# Binder substitutions against a DUF4913 domain-containing protein

The target is a DUF4913 domain-containing protein from Actinomycetes.

Target sequence: MTAYDDPDATEFDPDATDFDPNGNPPEPERQYESMFDWFDTWFATLITRKLSGTAGKSGRVFCPEWWRHDEVVRRLRDLWLAWEGAEASENLGAPSAWWIHDADPMLRVLLDPDGGPMYLCSRDNHETTPPLRRTLTLPPAGWFDGLD

Starting binder sequence: SLAARLTRMIDRLGAPRREFSVPAVSEEELELAARIAWEKGFELIAVEVLDLDGEPFYILSFRPRQ

The predicted pose of the binder on its target:
């Protein structure tokens, strides 16, 4: 009895475009189940940038508990989803475009020691960055009343 | 994996051990993180539930036991 691969065991016809009478679109396939898995496994192990160890110093900081910054979480989730799109693209230029159009500008903001969302943090400690709302003046009561 | 993430986070605390937080994206991850942290000497003291554009996102806070 010889062991062999059976190419006829493939049920799926790669040329068929109408293969599921139930019609459900397939769920998007992602390489990572979550932004946190992507960050821990790929992004954080790949990205190299010079970082400062001290809050308030010139130099870039990445908070050790970055998930406590809502802006950072939302930006990294968006960056991850853009990465998934670029990795799934048939356009060979899409990964390069992701670096130039998404990752580099995002990292510039995230690591900005003067005003980025983590500028109060150090290598060892998280500090909450005040949200914009805390610095805003509220409109006088009734300012928007009577707009029809 | 979640177990690997949690292990690395706990190792980075150094000594003395202190409070820390962990993100989770599901109740399954929450339950698993709580079990692993407990085995490593930490108890869950808070769960913050956030909305990430219609998907839940959890922040779990732990402190050393005893």
């Amino acid at each position: 009895m010889t062991a062999y691969d059976d190419p006829d065991a493939t049920e799926f016809d790669p040329d068929a475009t109408d293969f599921d009478p139930n019609g459900n679109p397939p769920e998007p396939e992602r390489q990572y189940e979550s932004m946190f898995d992507w960050f821990d496994t790929w992004f954080a192990t790949l990205i190299t940038r010079k970082l400062s160890g001290t809050a308030g110093k010139s130099g870039r900081v990445f908070c050790p508990e970055w998930w406590r910054h809502d802006e950072v979480v939302r930006r990294l989730r968006d960056l991850w989803l853009a990465w998934e799109g670029a990795e799934a693209s048939e356009n060979l230029g899409a990964p390069s475009a992701w670096w130039i159009h998404d990752a580099d500008p995002m990292l510039r903001v995230l690591l900005d020691p003067d005003g980025g969302p983590m500028y109060l943090c150090s290598r060892d400690n998280h500090e909450t960055t005040p949200p914009l709302r805390r610095t805003l003046t509220l409109p006088p009561a009734g300012w928007f009343d009577g707009l029809d | 994996s979640l177990a690997a993430r949690l292990t690395r986070m706990i190792d980075r605390l150094g000594a003395p051990r202190r409070e820390f937080s962990v993100p989770a994206v599901s109740e399954e991850e929450l339950e698993l993180a709580a079990r692993i942290a407990w085995e490593k000497g930490f108890e869950l003291i808070a769960v913050e539930v956030l909305d990430l554009d219609g998907e839940p996102f959890y922040i779990l806070s732990f402190r050393p036991r005893q």

All structures here are computer models, and the binding outcomes are predicted from them rather than measured.

## The first helix, the second strand and a loop

Problem: Is it correct to say that R8K+L52F is predicted to outperform the starting binder?

Solution: No, it is predicted to underperform by a wide margin. In the starting binder, R8 on the first helix forms a salt bridge with target D40, and L52 on the second strand rests against target V73, R74 and R77. The variant cannot be placed reliably. Lysine may lack reach, or phenylalanine may be too bulky, but the effects cannot be separated. The starting binder remains the parent sequence, on which the next round builds.

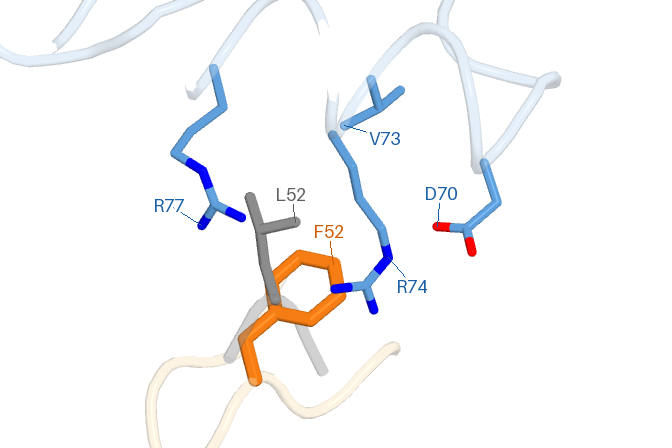
L52F is laid onto the starting pose beside target D70, V73, R74 and R77, with the old side chain gray, the new one orange and target residues blue. In every panel, a dashed line is a polar contact in that particular model; the discussion ignores those that don't recur across predictions.

Problem: Would R17G be expected to disrupt binding?

Solution: No, it enhances predicted binding. Neither residue at this loop position holds a steady contact with the target. Elsewhere, binder L13 settles against target W67, and binder E29 no longer sits near the similarly charged target D37. Glycine's flexibility may allow a better fit. R17G joins the parent sequence.

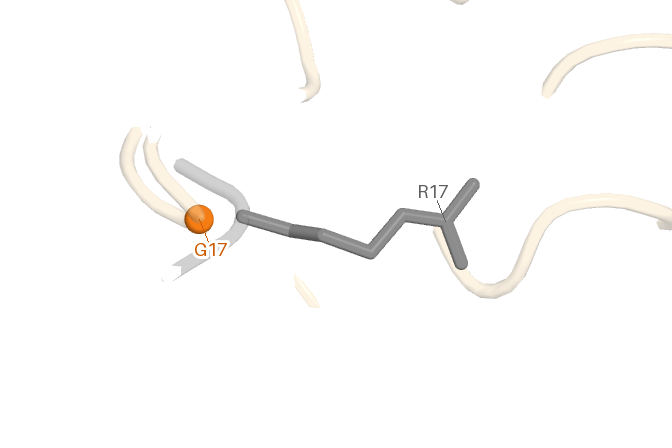
R17G is shown, with no target residue near enough to draw.

Problem: Would R18K outcompete the parent sequence for the target?

Solution: Yes, the prediction is that it would. Binder R18, in the same loop, hydrogen-bonds to target N125 and the backbone of target D124. Lysine keeps only the D124 bond, while binder R5 gains packing against target D37. These small shifts do not clearly explain the improvement. R18K is carried forward.

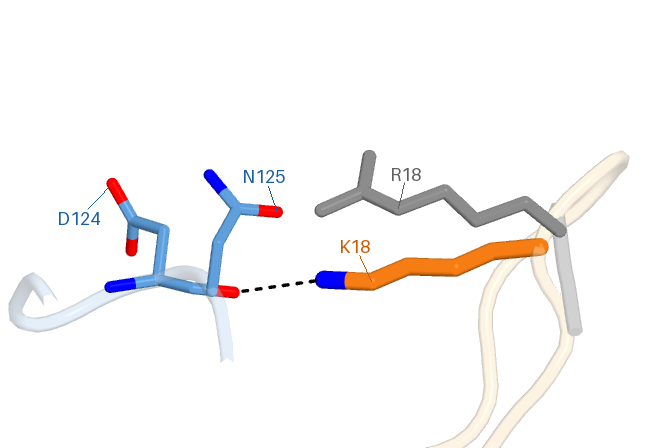
R18K is shown with target D124 and N125.

## The strands and their surroundings

Problem: Is it correct to expect S21R to outperform the parent sequence?

Solution: No, it is predicted to perform far worse. Binder S21, on the first strand, makes a backbone hydrogen bond with target E65 and further hydrogen bonds with target E65, W67 and R68. With arginine, no dependable binding arrangement emerges. A long, positive side chain probably fits poorly where a small hydroxyl sits beside target R68. S21 stays.

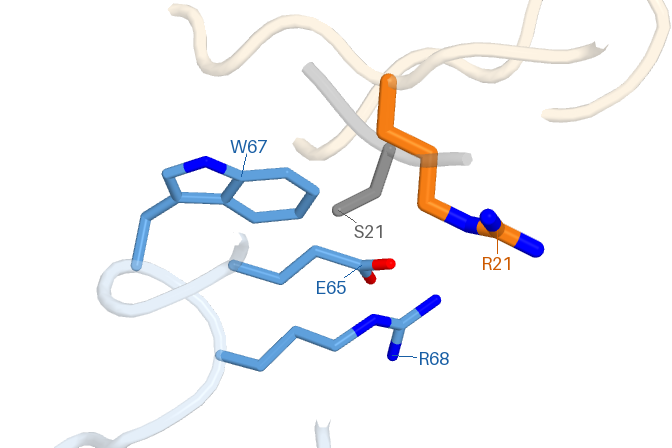
S21R is shown with target E65, W67 and R68.

Problem: Would L6F+L50R disrupt modelled binding?

Solution: No, predicted binding improves. Binder L50, on the second strand, has no lasting target contact, whereas arginine forms a salt bridge with target D70. Position 6, on the first helix, makes no steady contact before or after. The new charge pair is a plausible cause, although a contribution from L6F cannot be excluded. Both substitutions enter the parent sequence.

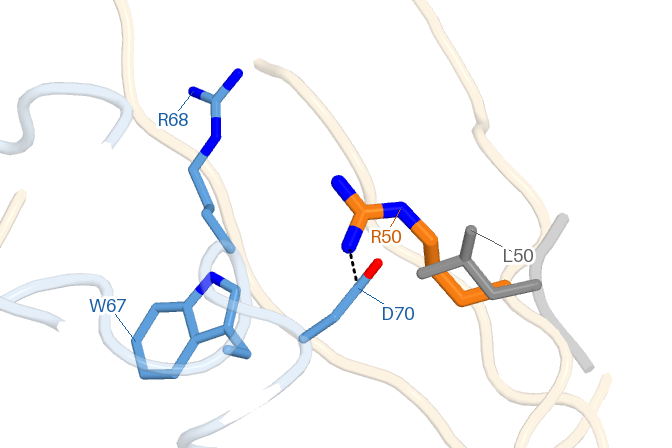
L50R is shown with target W67, R68 and D70.

Problem: Would F42Y outcompete the parent sequence?

Solution: Plausibly not; the predictions are evenly matched. Neither aromatic residue at this second-strand position engages the target steadily, so the added hydroxyl seems to offer the interface nothing. The parent sequence keeps F42.

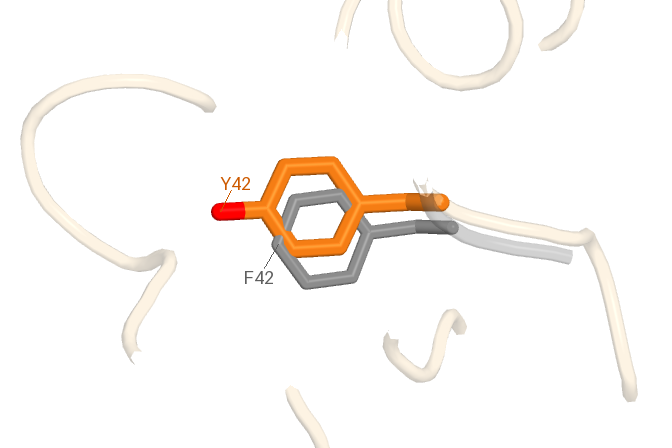
F42Y is shown, with no target residue close enough to include.

Problem: Is it correct to say that S21Q outperforms the parent sequence in predicted binding?

Solution: No, its prediction falls far short. Binder S21 hydrogen-bonds to target E65 and W67, and the glutamine variant finds no convincing placement. Glutamine is uncharged and can also hydrogen-bond, which suggests that size and geometry matter here beyond polarity. S21 is retained.

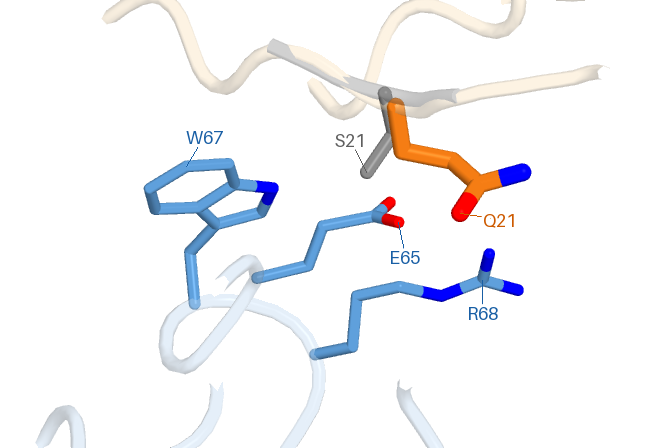
S21Q is laid onto the parent pose beside target E65, W67 and R68.

Problem: Would F20R be expected to disrupt binding?

Solution: Yes, predicted binding weakens. Binder position 20, on the first strand, only grazes target E65 with either side chain. However, binder L13 leaves target P64 and W67, and binder K18 loses its bond to the target D124 backbone. Target R68 gains a salt bridge with binder E48 and a hydrogen bond with binder S61, but also comes near the positive binder R50. Phenylalanine may support the binder's local shape, and it is kept.

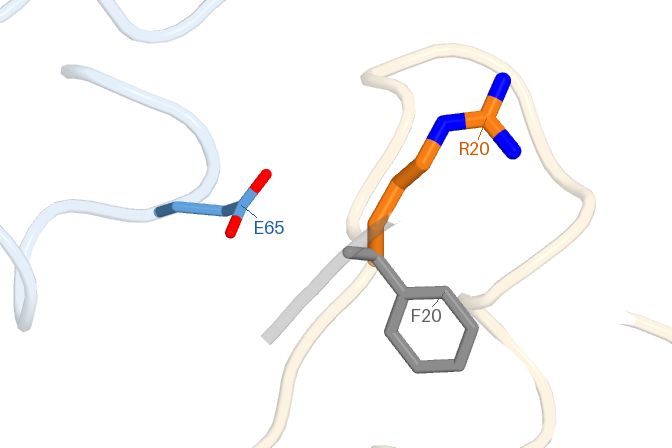
F20R is shown with target E65.

Problem: Would F20N outcompete the parent sequence?

Solution: No, it is predicted to lose heavily. Asparagine likewise just brushes target E65. The same binder L13 and K18 contacts disappear, and the same rearrangement occurs around target R68. Because a neutral residue repeats the pattern, loss of the hydrophobic ring is a likelier cause than added charge. F20 stays.

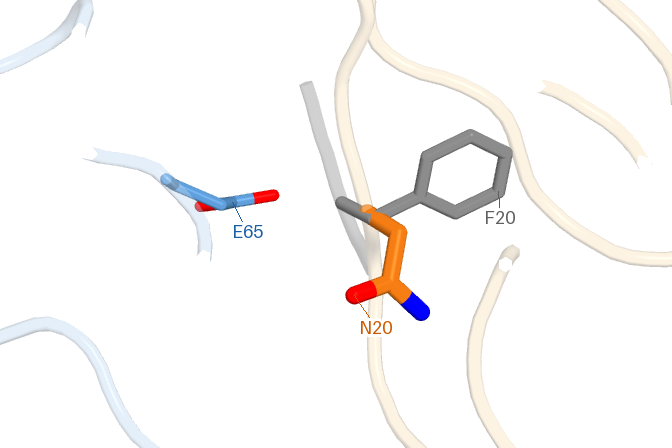
F20N is shown with target E65.

Problem: Is it correct to expect R50K to outperform the parent sequence?

Solution: No, predicted performance is on par. Lysine preserves the salt bridge that binder R50 makes with target D70, so either long, positive side chain appears to serve. The parent sequence retains R50.

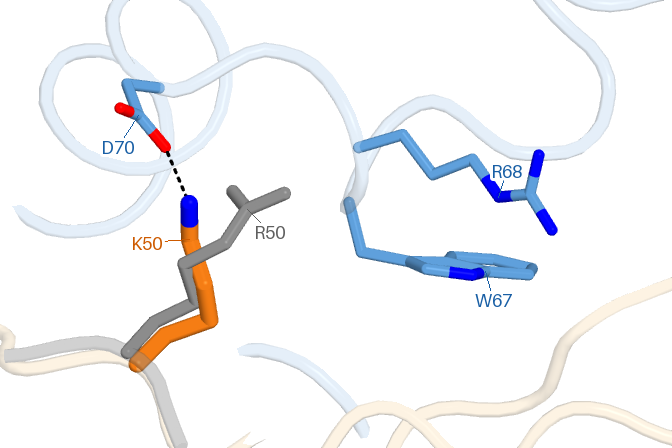
R50K is shown with target W67, R68 and D70.

Problem: Would P23V+L52I disrupt modelled binding?

Solution: Yes, binding is predicted to suffer. Binder position 23, on the first strand, still lies against target F36 and W67, and position 52 against target V73, R74 and R77. Yet binder D51 loses its backbone hydrogen bond with target R74, while binder R5 and V25 lose packing against target D37 and S34, respectively. A new salt bridge from binder E55 to target R77 does not compensate. Both new side chains branch close to the backbone and may shift the fit, but neither is tested alone. Neither is kept.

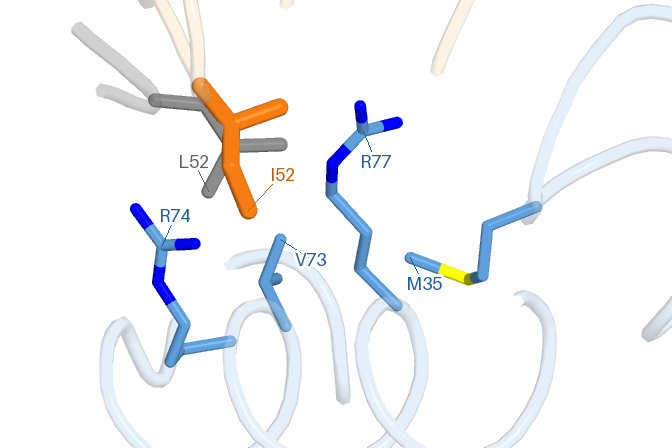
L52I is shown with target M35, V73, R74 and R77.

Problem: Would F20K outcompete the parent sequence?

Solution: No, it is expected to lose by a large margin. Contact with target E65 remains marginal. Binder E48 and S61 again engage target R68, while binder L13 parts from target P64 and W67, and binder K18 from target D124. Every polar replacement tried has these effects, supporting an indirect, structural role for F20, which remains.

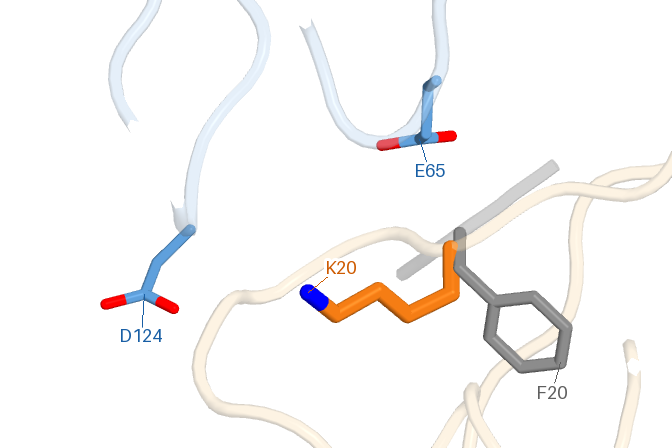
F20K is shown with target E65 and D124.

Problem: Is it correct to say that I59P is predicted to outperform the parent sequence?

Solution: No, its predicted binding is far poorer. Binder I59, on the third strand, nestles against target W67 and R68. Proline loses this packing, and a new contact between binder L13 and target E65 does not make up for it. Lacking a backbone amide hydrogen, proline may also distort the strand. I59 is retained.

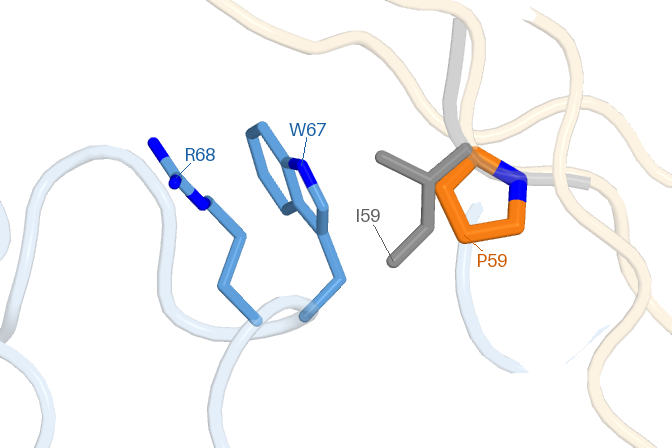
I59P is shown with target W67 and R68.

Problem: Would S21N+V22L be expected to disrupt binding?

Solution: Yes, the predicted disruption is severe. In the parent sequence, S21 hydrogen-bonds to target E65 and W67, while its strand neighbour V22 only skims target W67. The variant has no trustworthy placement. Crowding at position 21 would agree with the earlier rounds, although V22L may contribute. Both substitutions are dropped.

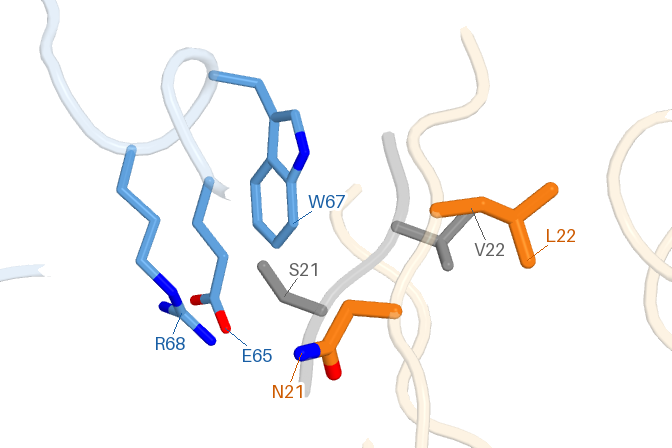
S21N+V22L is shown with target E65, W67 and R68.

Problem: Would P23F outcompete the parent sequence?

Solution: No, the prediction is that it would lose. Phenylalanine touches target F36 and W67, as proline does, but binder R5 loses packing against target D37 and D40, and binder L13 against target P64. The larger ring may nudge the first helix away from the target. P23 stays.

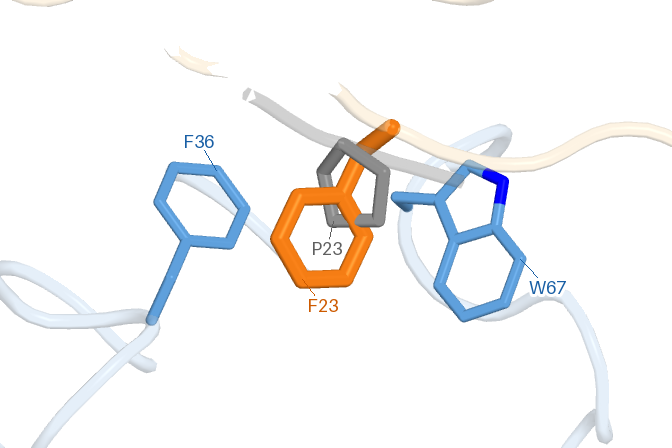
P23F is shown with target F36 and W67.

## Charged positions around the interface

Problem: Is it correct to expect R8K+D53Q to outperform the parent sequence?

Solution: No, it is predicted to underperform. Lysine at binder position 8 loses the salt bridge with target D40. Binder D53, in a loop, forms salt bridges with target R74 and R77, whereas glutamine hydrogen-bonds to target R77 and D78 and leans on R77. New salt bridges from binder R5 to target D40 and binder E55 to target R77 do not offset the change. Lost charge pairing at either site could be responsible, and neither substitution is kept.

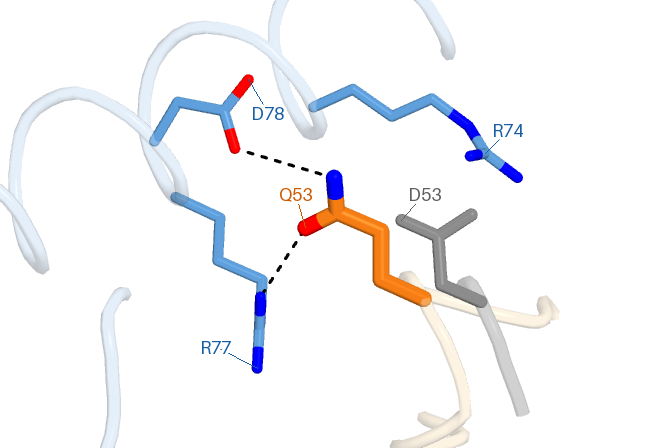
D53Q is shown with target R74, R77 and D78.

Problem: Would R50Y disrupt modelled binding?

Solution: Yes, computed binding is weaker. Tyrosine gives up the salt bridge with target D70 and finds no steady partner, although binder E55 pairs with target R77. Together with the tolerance for lysine, this points to positive charge as the useful feature at position 50. R50 remains.

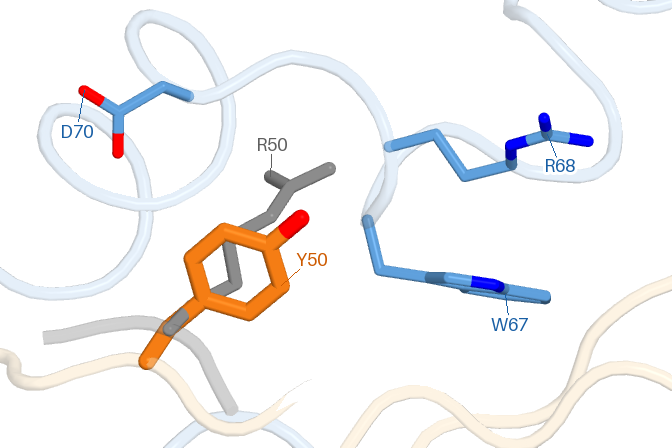
R50Y is shown with target W67, R68 and D70.

Problem: Would R5D outcompete the parent sequence?

Solution: No, it is predicted to lose. Binder R5, on the first helix, lies against target F36, D37 and D40. Aspartate keeps none of these contacts, probably because it is short and repelled by the acidic residues. Binder L13, S21 and E55 gain contacts with target E65, R68 and R77, respectively, without recovering the loss. R5 stays.

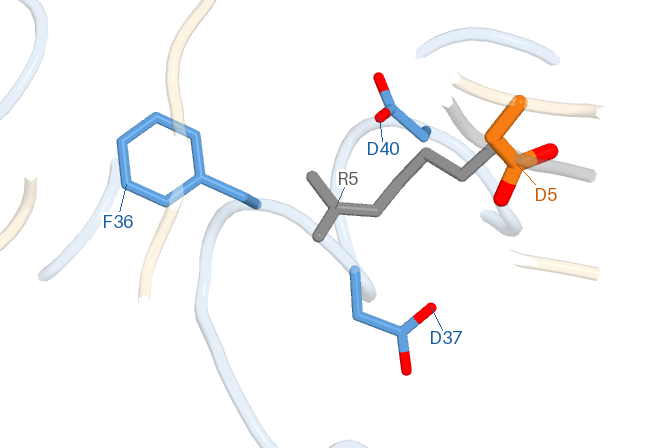
R5D is shown with target F36, D37 and D40.

## The whole interface

The best design carries L6F+R17G+R18K+L50R. It is predicted to bind far better than the starting binder, and its interface is modelled with confidence.

Best binder sequence: SLAARFTRMIDRLGAPGKEFSVPAVSEEELELAARIAWEKGFELIAVEVRDLDGEPFYILSFRPRQ

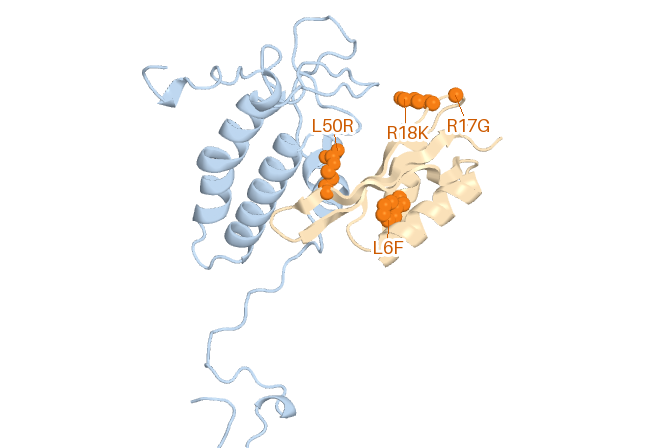
The final complex shows the target in pale blue and the binder in pale orange, with side chains that differ from the start as orange spheres.

The predictions favor a binder that covers target F36, W67 and V73 with nonpolar side chains, here M9, L13, P23, V25, L52, F57 and I59. Beside this patch, they favor a small serine at binder position 21 for hydrogen bonding to target E65 and W67. Binder G17 and F20 appear to help indirectly, and lysine is preferred to arginine at position 18, near target D124.

They also favor complementary charges: binder R5 and R8 by target D37 and D40, arginine or lysine at binder position 50 facing target D70, and binder D53 facing target R74 and R77. The evidence for binder R8, L52 and D53 comes only from paired substitutions and is less certain.

On these predictions, the binder changes to avoid are larger residues at 21, polar residues at 20, a bulky ring at 23, proline at 59, an acidic residue at 5 and loss of the positive charge at 50.